Fitting a nanobody to a methionine-rich surface of a DUF5666 domain

The site on this bacterial DUF5666 domain-containing protein consists largely of loops, where methionine, isoleucine, glycine and proline lie among a few charged residues. Such a surface poses a problem of specificity: nonpolar side chains are favorable to bury, but their contacts have little directionality, and methionines can adopt many shapes.

Target sequence: MSITLRGKIERKSLGMGAWALVTEEGKTYELKDPPSQLKKDQAKVQVTGNVRDDVMTIAMIGPVLEVTSFEVLD

Starting nanobody: QVQLVESGGGLVQAGGSLRLSCTASGYSLSKSVNAWYRQAPGKERELVAAITPKGTTEYADSVKGRFTISRDNTKNTVSLQMDSLKPEDTAVYYCNAKGVDYRKVAVIDFWGQGTQVTVSS

Modelled complex:
Amino acid sequence: MSITLRGKIERKSLGMGAWALVTEEGKTYELKDPPSQLKKDQAKVQVTGNVRDDVMTIAMIGPVLEVTSFEVLD
Amino acid sequence: QVQLVESGGGLVQAGGSLRLSCTASGYSLSKSVNAWYRQAPGKERELVAAITPKGTTEYADSVKGRFTISRDNTKNTVSLQMDSLKPEDTAVYYCNAKGVDYRKVAVIDFWGQGTQVTVSS
């Protein structure tokens, strides 16, 4: 199911490191193989993607989101 | 309510072997990512090995070829076989289980209390 979320990118250093989207509602998603443009800690973004409940990563910082499109907001 | 209990730690000479076990109660390990972490004095806790619900494993580079993680779903137990032990493997080893609550958008995270492994030269 595709969803659109607005929030902030955070680099997480737990385990082997991961990129996260922390939404305006305070929820955290782990980004699956995010585009290089989203690999900017603290970037404000709007992201559309699919929640992948069939993927569990070693980092386990939240539900996995596969990004399909995005917009950097600042 | 949820408990992870480690066993199998102890003192061993370099080159020796130990098998750590972690048994869960109140939670099914088959639905989680199960891991072993370790922490030596003065160092940060580091991932040693992990196994996913589908059985995919990962290892820290420092233990590849020497350590093997496995899970027995019928006994709700995750184990770490440690062979060719080195003094640098000395640490407290912690069992960990992580899952996801997709409704709450949250990680379910459980830790054991740890078991000491000491490798003498």

All structures and changes in binding described here were predicted, and none was measured. Numbering runs sequentially along each chain, not by an antibody scheme. Edits always refer to the binder, and the starting nanobody served as the first lead.

With T52Y in CDR2 and V107Y in CDR3, the modelled interaction got weaker. Both edits put a large aromatic ring in place of a small branched side chain. Neither the start nor the mutant could be placed reliably on the target, so contacts could not explain the loss.

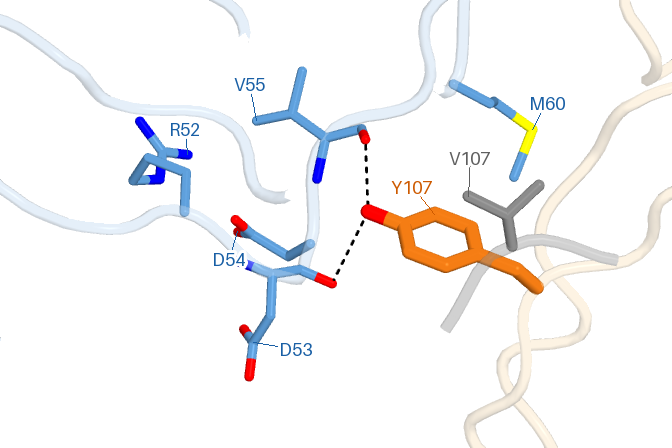
V107Y near target R52, D53 and M60, with the old binder laid onto the new pose (old side chain gray, new one orange, target residues blue). Here and below, any dashes link polar atoms that lie close in one sampled model; the text follows the consensus of the predictions, so the two can differ.

V105R and V107Q, both in CDR3, also weakened the modelled interaction. Two nonpolar valines became a charged and a polar residue, which are costlier to bury, but the binding position remained too uncertain to confirm that explanation.

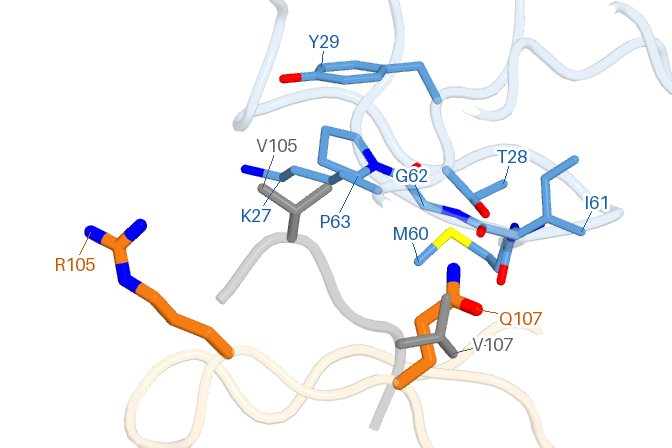
V107Q and V105R with target K27 to Y29 and M60 to P63.

The mutant combining E58Y in CDR2 with V105K gave a weaker modelled interaction. It removed a negative charge and added a positive one, again without a dependable pose to interpret. The start remained the current lead.

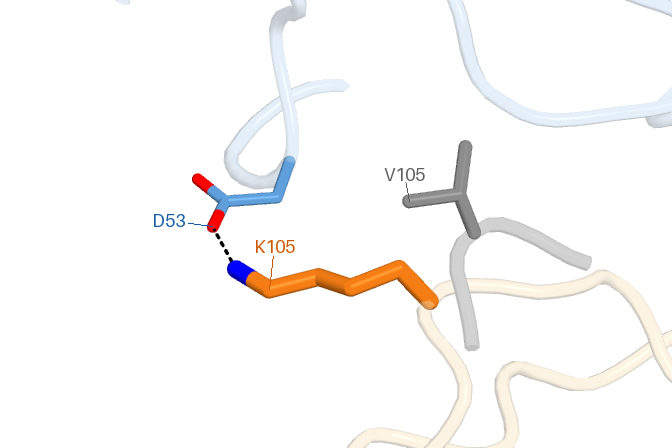
V105K near target D53, with the old binder laid onto the new pose.

G99E and V100I, neighbors in CDR3, made the modelled interaction stronger. A credible pose now emerged, in which binder I100 rested against target M60, G62 and P63, while binder E99 only grazed M60. Isoleucine's extra carbon may have filled this nonpolar patch better, and replacing glycine may have stiffened the loop. Both edits were carried into the current lead.

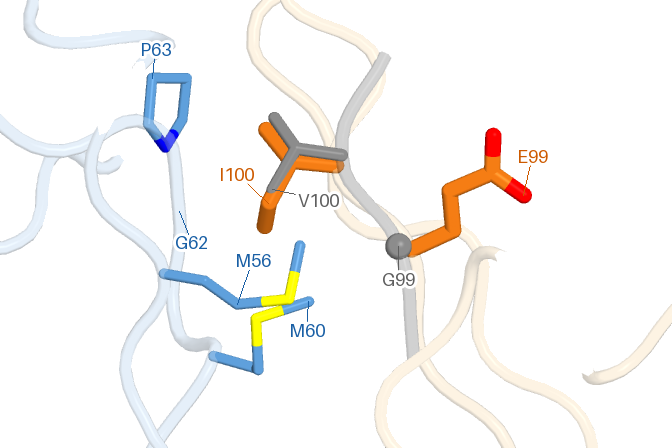
V100I and G99E with target M56, M60, G62 and P63.

After I100P and V107P, the modelled interaction was weaker. In the current lead, binder V107 lay against target I61, beside the patch covered by binder I100, whereas the mutant had no trustworthy pose. Proline restricts the backbone and removes its amide hydrogen, so two of them may have distorted CDR3.

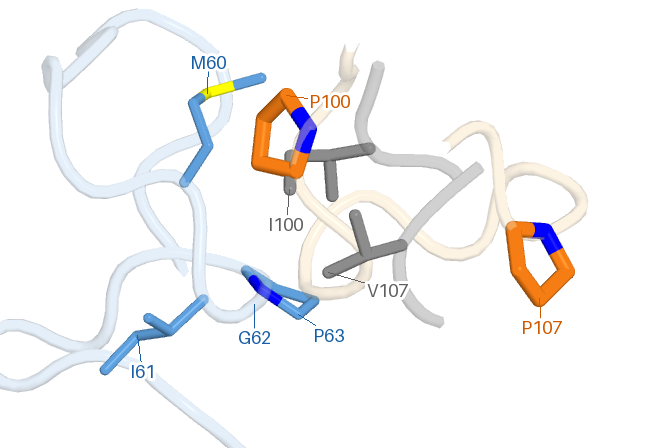
I100P and V107P near target M60 to P63, with the mutant laid onto the earlier design's pose.

Pairing I100P with Y102R made the modelled interaction much weaker. Binder Y102, in CDR3, had set its ring against target V51, D53 and P63. A flexible, charged arginine probably replaced that ring poorly, even with an aspartate nearby, though the proline could also have cost the mutant its defined pose.

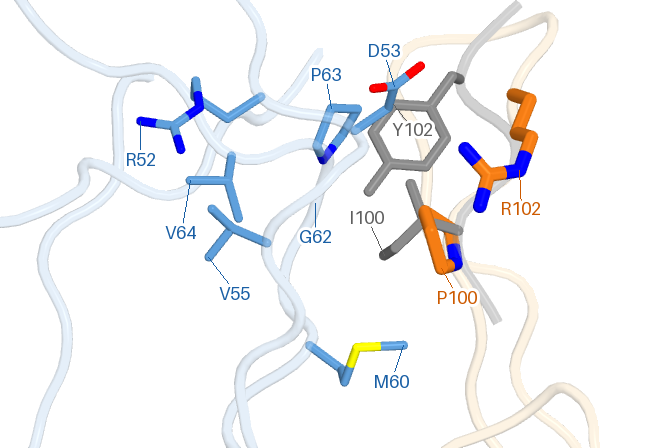
Y102R and I100P near target D53, M60 and P63, with the mutant laid onto the earlier design's pose.

E58R with Y102K likewise weakened the modelled interaction greatly. Binder E58 had leaned on target I58, and binder Y102 on the patch around target V51. The mutant put positive charges at both of these largely nonpolar spots, a plausible reason why it found no clear placement.

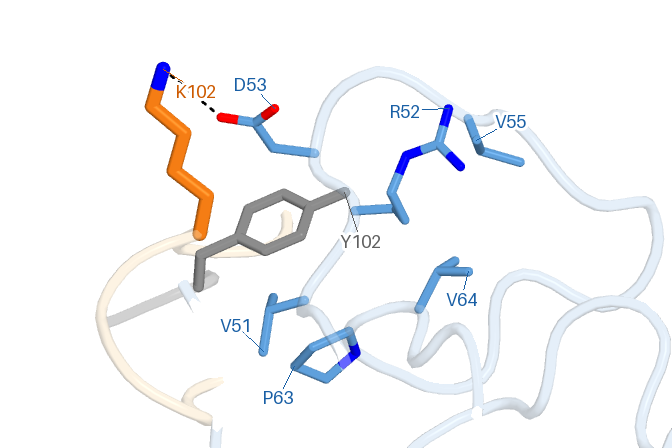
Y102K with target V51, R52, D53 and P63.

For V33S in CDR1 together with I100M, the modelled interaction came out weaker. Binder V33 had touched target M56 and M60, sharing the latter with binder I100. Serine offers less nonpolar surface, and methionine is floppier than isoleucine. Either could have loosened the fit, but the new pose was too doubtful to tell.

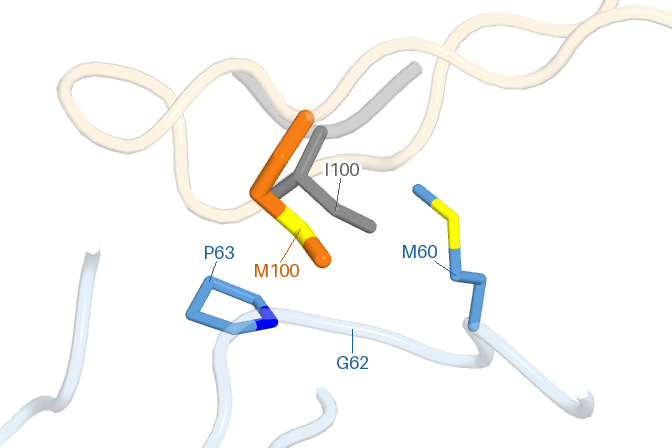
I100M with target M60, G62 and P63.

T52S and I100F produced a far weaker modelled interaction. Binder T52 had only brushed target M56 and I58, which made the phenylalanine the likelier cause: its ring may have been too bulky for the space by target M60, G62 and P63. Without a reliable pose or a single edit, this stayed an inference.

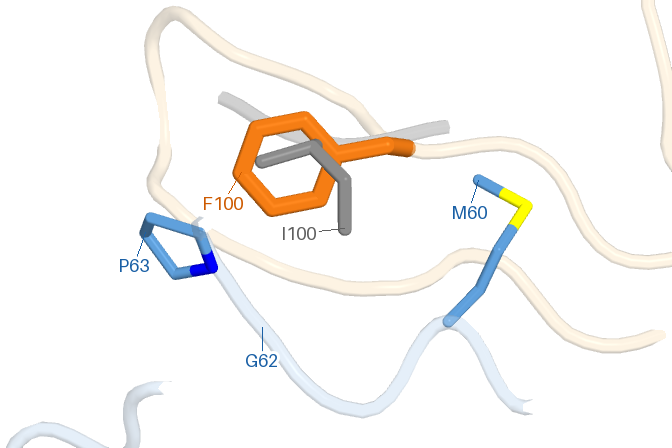
I100F with target M60, G62 and P63.

When V33I was combined with I100V, the modelled interaction became much weaker. Both binder positions had contacted target M60, and adding a carbon at one did not make up for removing it at the other. The pose became uncertain although binder E99 was still present, consistent with a role for I100 in the earlier gain.

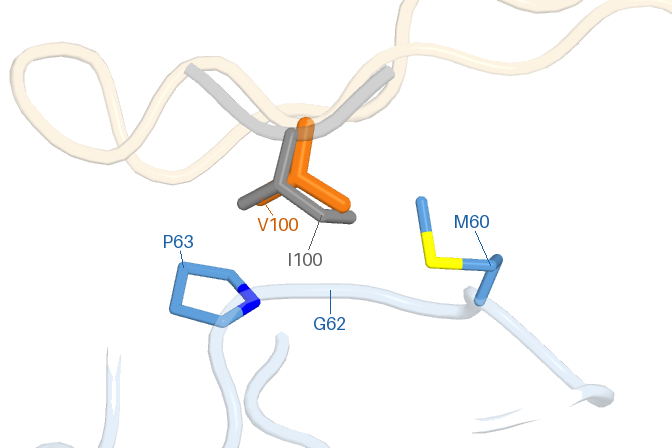
I100V with target M60, G62 and P63.

E58I and K104P sharply weakened the modelled interaction. Binder K104, in CDR3, had formed a backbone hydrogen bond to target K27, which proline could have disrupted by removing the amide hydrogen or bending the loop. No dependable pose showed whether the new isoleucine kept the glutamate's contact with target I58.

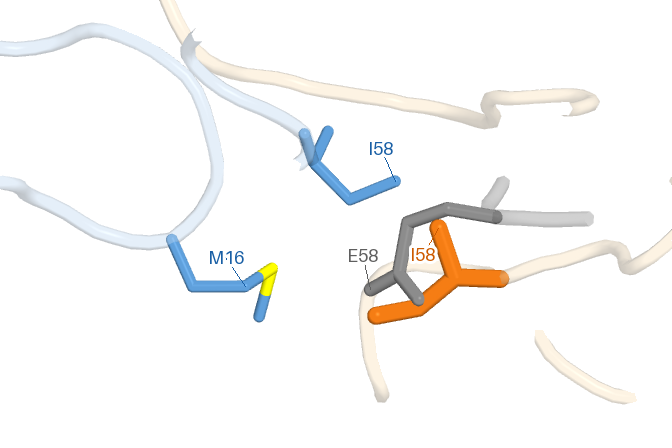
Binder E58I with target M16 and I58.

With V33I and V105A, the modelled interaction again got much weaker. Binder V105 had nestled among target K27, Y29 and P63, a space that alanine would fill less well. Isoleucine at binder position 33 may also have crowded target M56 and M60. The mutant's own contacts could not be established.

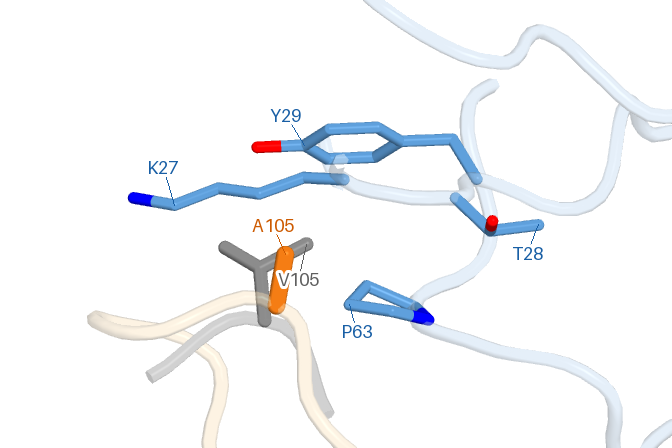
V105A with target K27, T28, Y29 and P63.

Y102G plus K104Y left the modelled interaction far weaker. Glycine removed the ring that had covered target V51, D53 and P63, and probably loosened CDR3. A tyrosine two positions along, where the contact with target K27 had been through the binder's backbone, did not compensate, and the pose was unresolved.

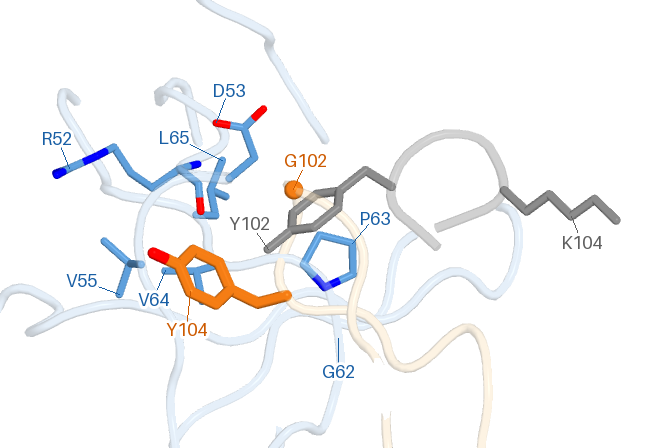
K104Y and Y102G near target D53 and G62 to L65, with the mutant laid onto the earlier design's pose.

V33T and Y102F strengthened the modelled interaction. Threonine is close to valine in shape, and binder T33 stayed against target M60 while trading the M56 contact for a hydrogen bond to the backbone of target T57. Binder F102 retained the contacts with target V51, D53 and P63, suggesting that the tyrosine hydroxyl was dispensable. Binder T52 also settled onto target I58. The new hydrogen bond was an attractive explanation, although neither edit was tested alone. Both joined the current lead.

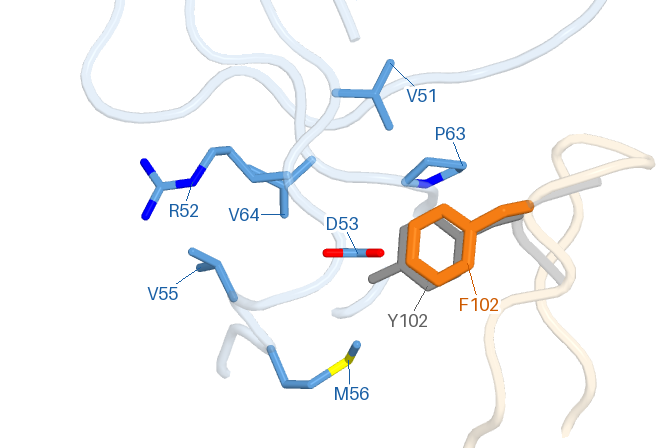
Y102F with target V51, D53, M56 and P63.

E58H with E99T left the modelled interaction essentially unchanged. Histidine lay against target M16 and I58, just as glutamate did in the current lead. Binder E99 had no lasting contact, and threonine there only skimmed target M56 and M60. Little seemed to be gained or lost, and neither edit was kept.

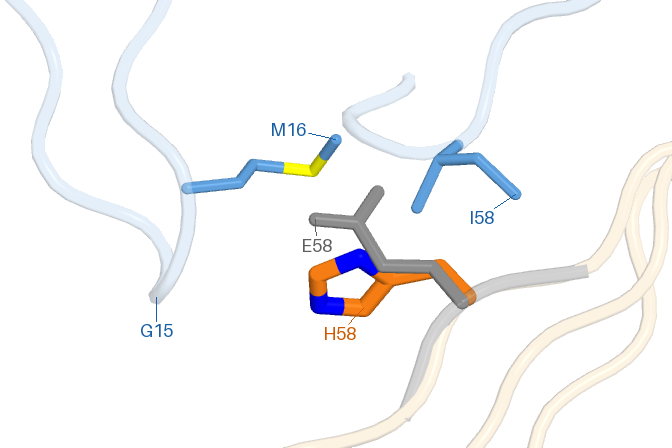
Binder E58H with target G15, M16 and I58.

T56V and E58R, both in CDR2, made the modelled interaction much weaker. The contacts did not explain this: binder position 56 still grazed target I58, and the arginine still met target M16 and I58. Reversing the charge may have been unfavorable, as both mutants carrying E58R fared poorly, but each had a second edit.

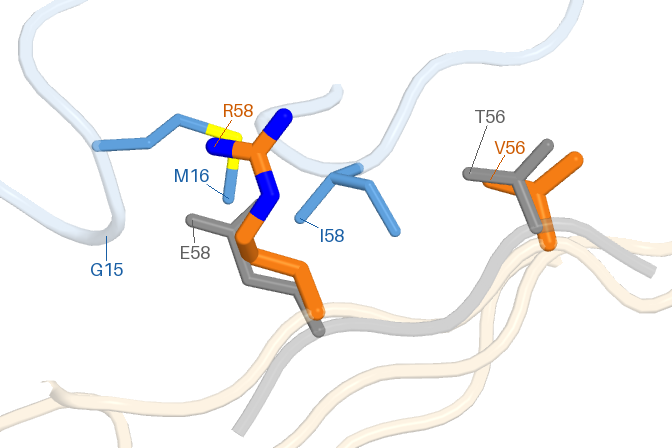
Binder E58R and T56V with target G15, M16 and I58.

With S28T in CDR1 and E58W, the modelled interaction got stronger. Binder position 28 made no persistent contact before or after. Tryptophan kept the contacts with target M16 and I58 and extended to G15, whose lack of a side chain can let a flat ring approach closely. Broader nonpolar coverage was the likely benefit, though the edits were not separated. Both were kept.

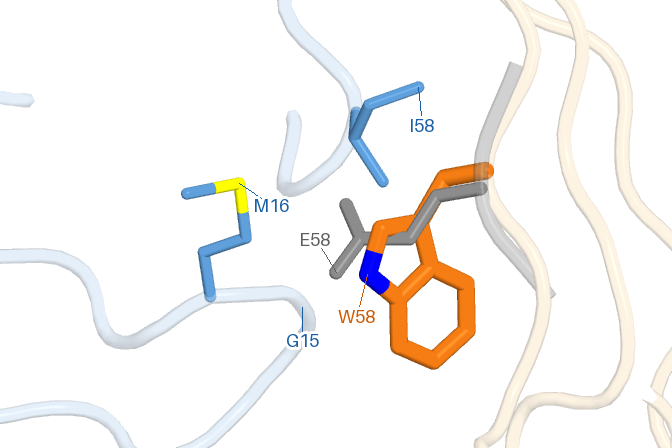
Binder E58W with target G15, M16 and I58.

This mutant was the best design overall, carrying S28T, V33T, E58W, G99E, V100I and Y102F. Its modelled interaction was far stronger than that of the start, and its interface was predicted with moderate confidence.

Final nanobody: QVQLVESGGGLVQAGGSLRLSCTASGYTLSKSTNAWYRQAPGKERELVAAITPKGTTWYADSVKGRFTISRDNTKNTVSLQMDSLKPEDTAVYYCNAKEIDFRKVAVIDFWGQGTQVTVSS

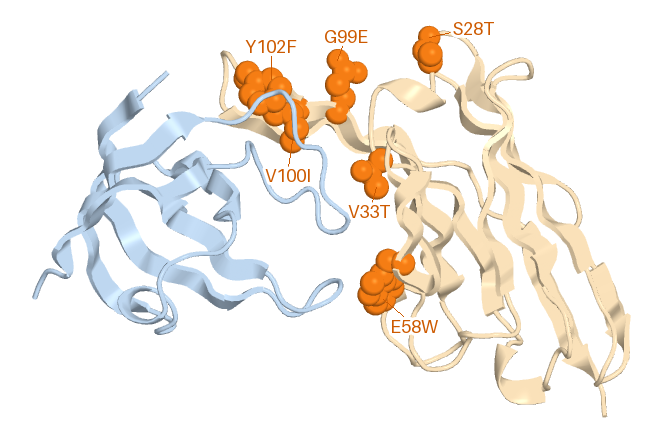
The whole final complex, with the target pale blue, the binder pale orange and the side chains that differ from the start as orange spheres.

Taken together, the predictions favored closely sized nonpolar side chains in CDR3: isoleucine at binder position 100 against target M56, M60 and P63, and an aromatic ring at 102 against target V51, D53, M56 and P63. The best design also retained binder V105 by target K27 and Y29, binder V107 on target I61, and the backbone hydrogen bond from binder K104 to target K27. Outside CDR3, the favored residues were a threonine at 33, able both to pack and to hydrogen-bond to the target backbone, and a broad tryptophan at 58 over target G15, M16 and I58. Binder positions 28 and 99 offered little direct contact.

The predictions disfavored mutants with prolines in CDR3, positive charges at binder positions 58, 102 or 105, truncated side chains at 102 or 105, or a different size or shape at 33 or 100. Because all edits came in pairs, these cautions apply more firmly to the combinations tried than to any single residue.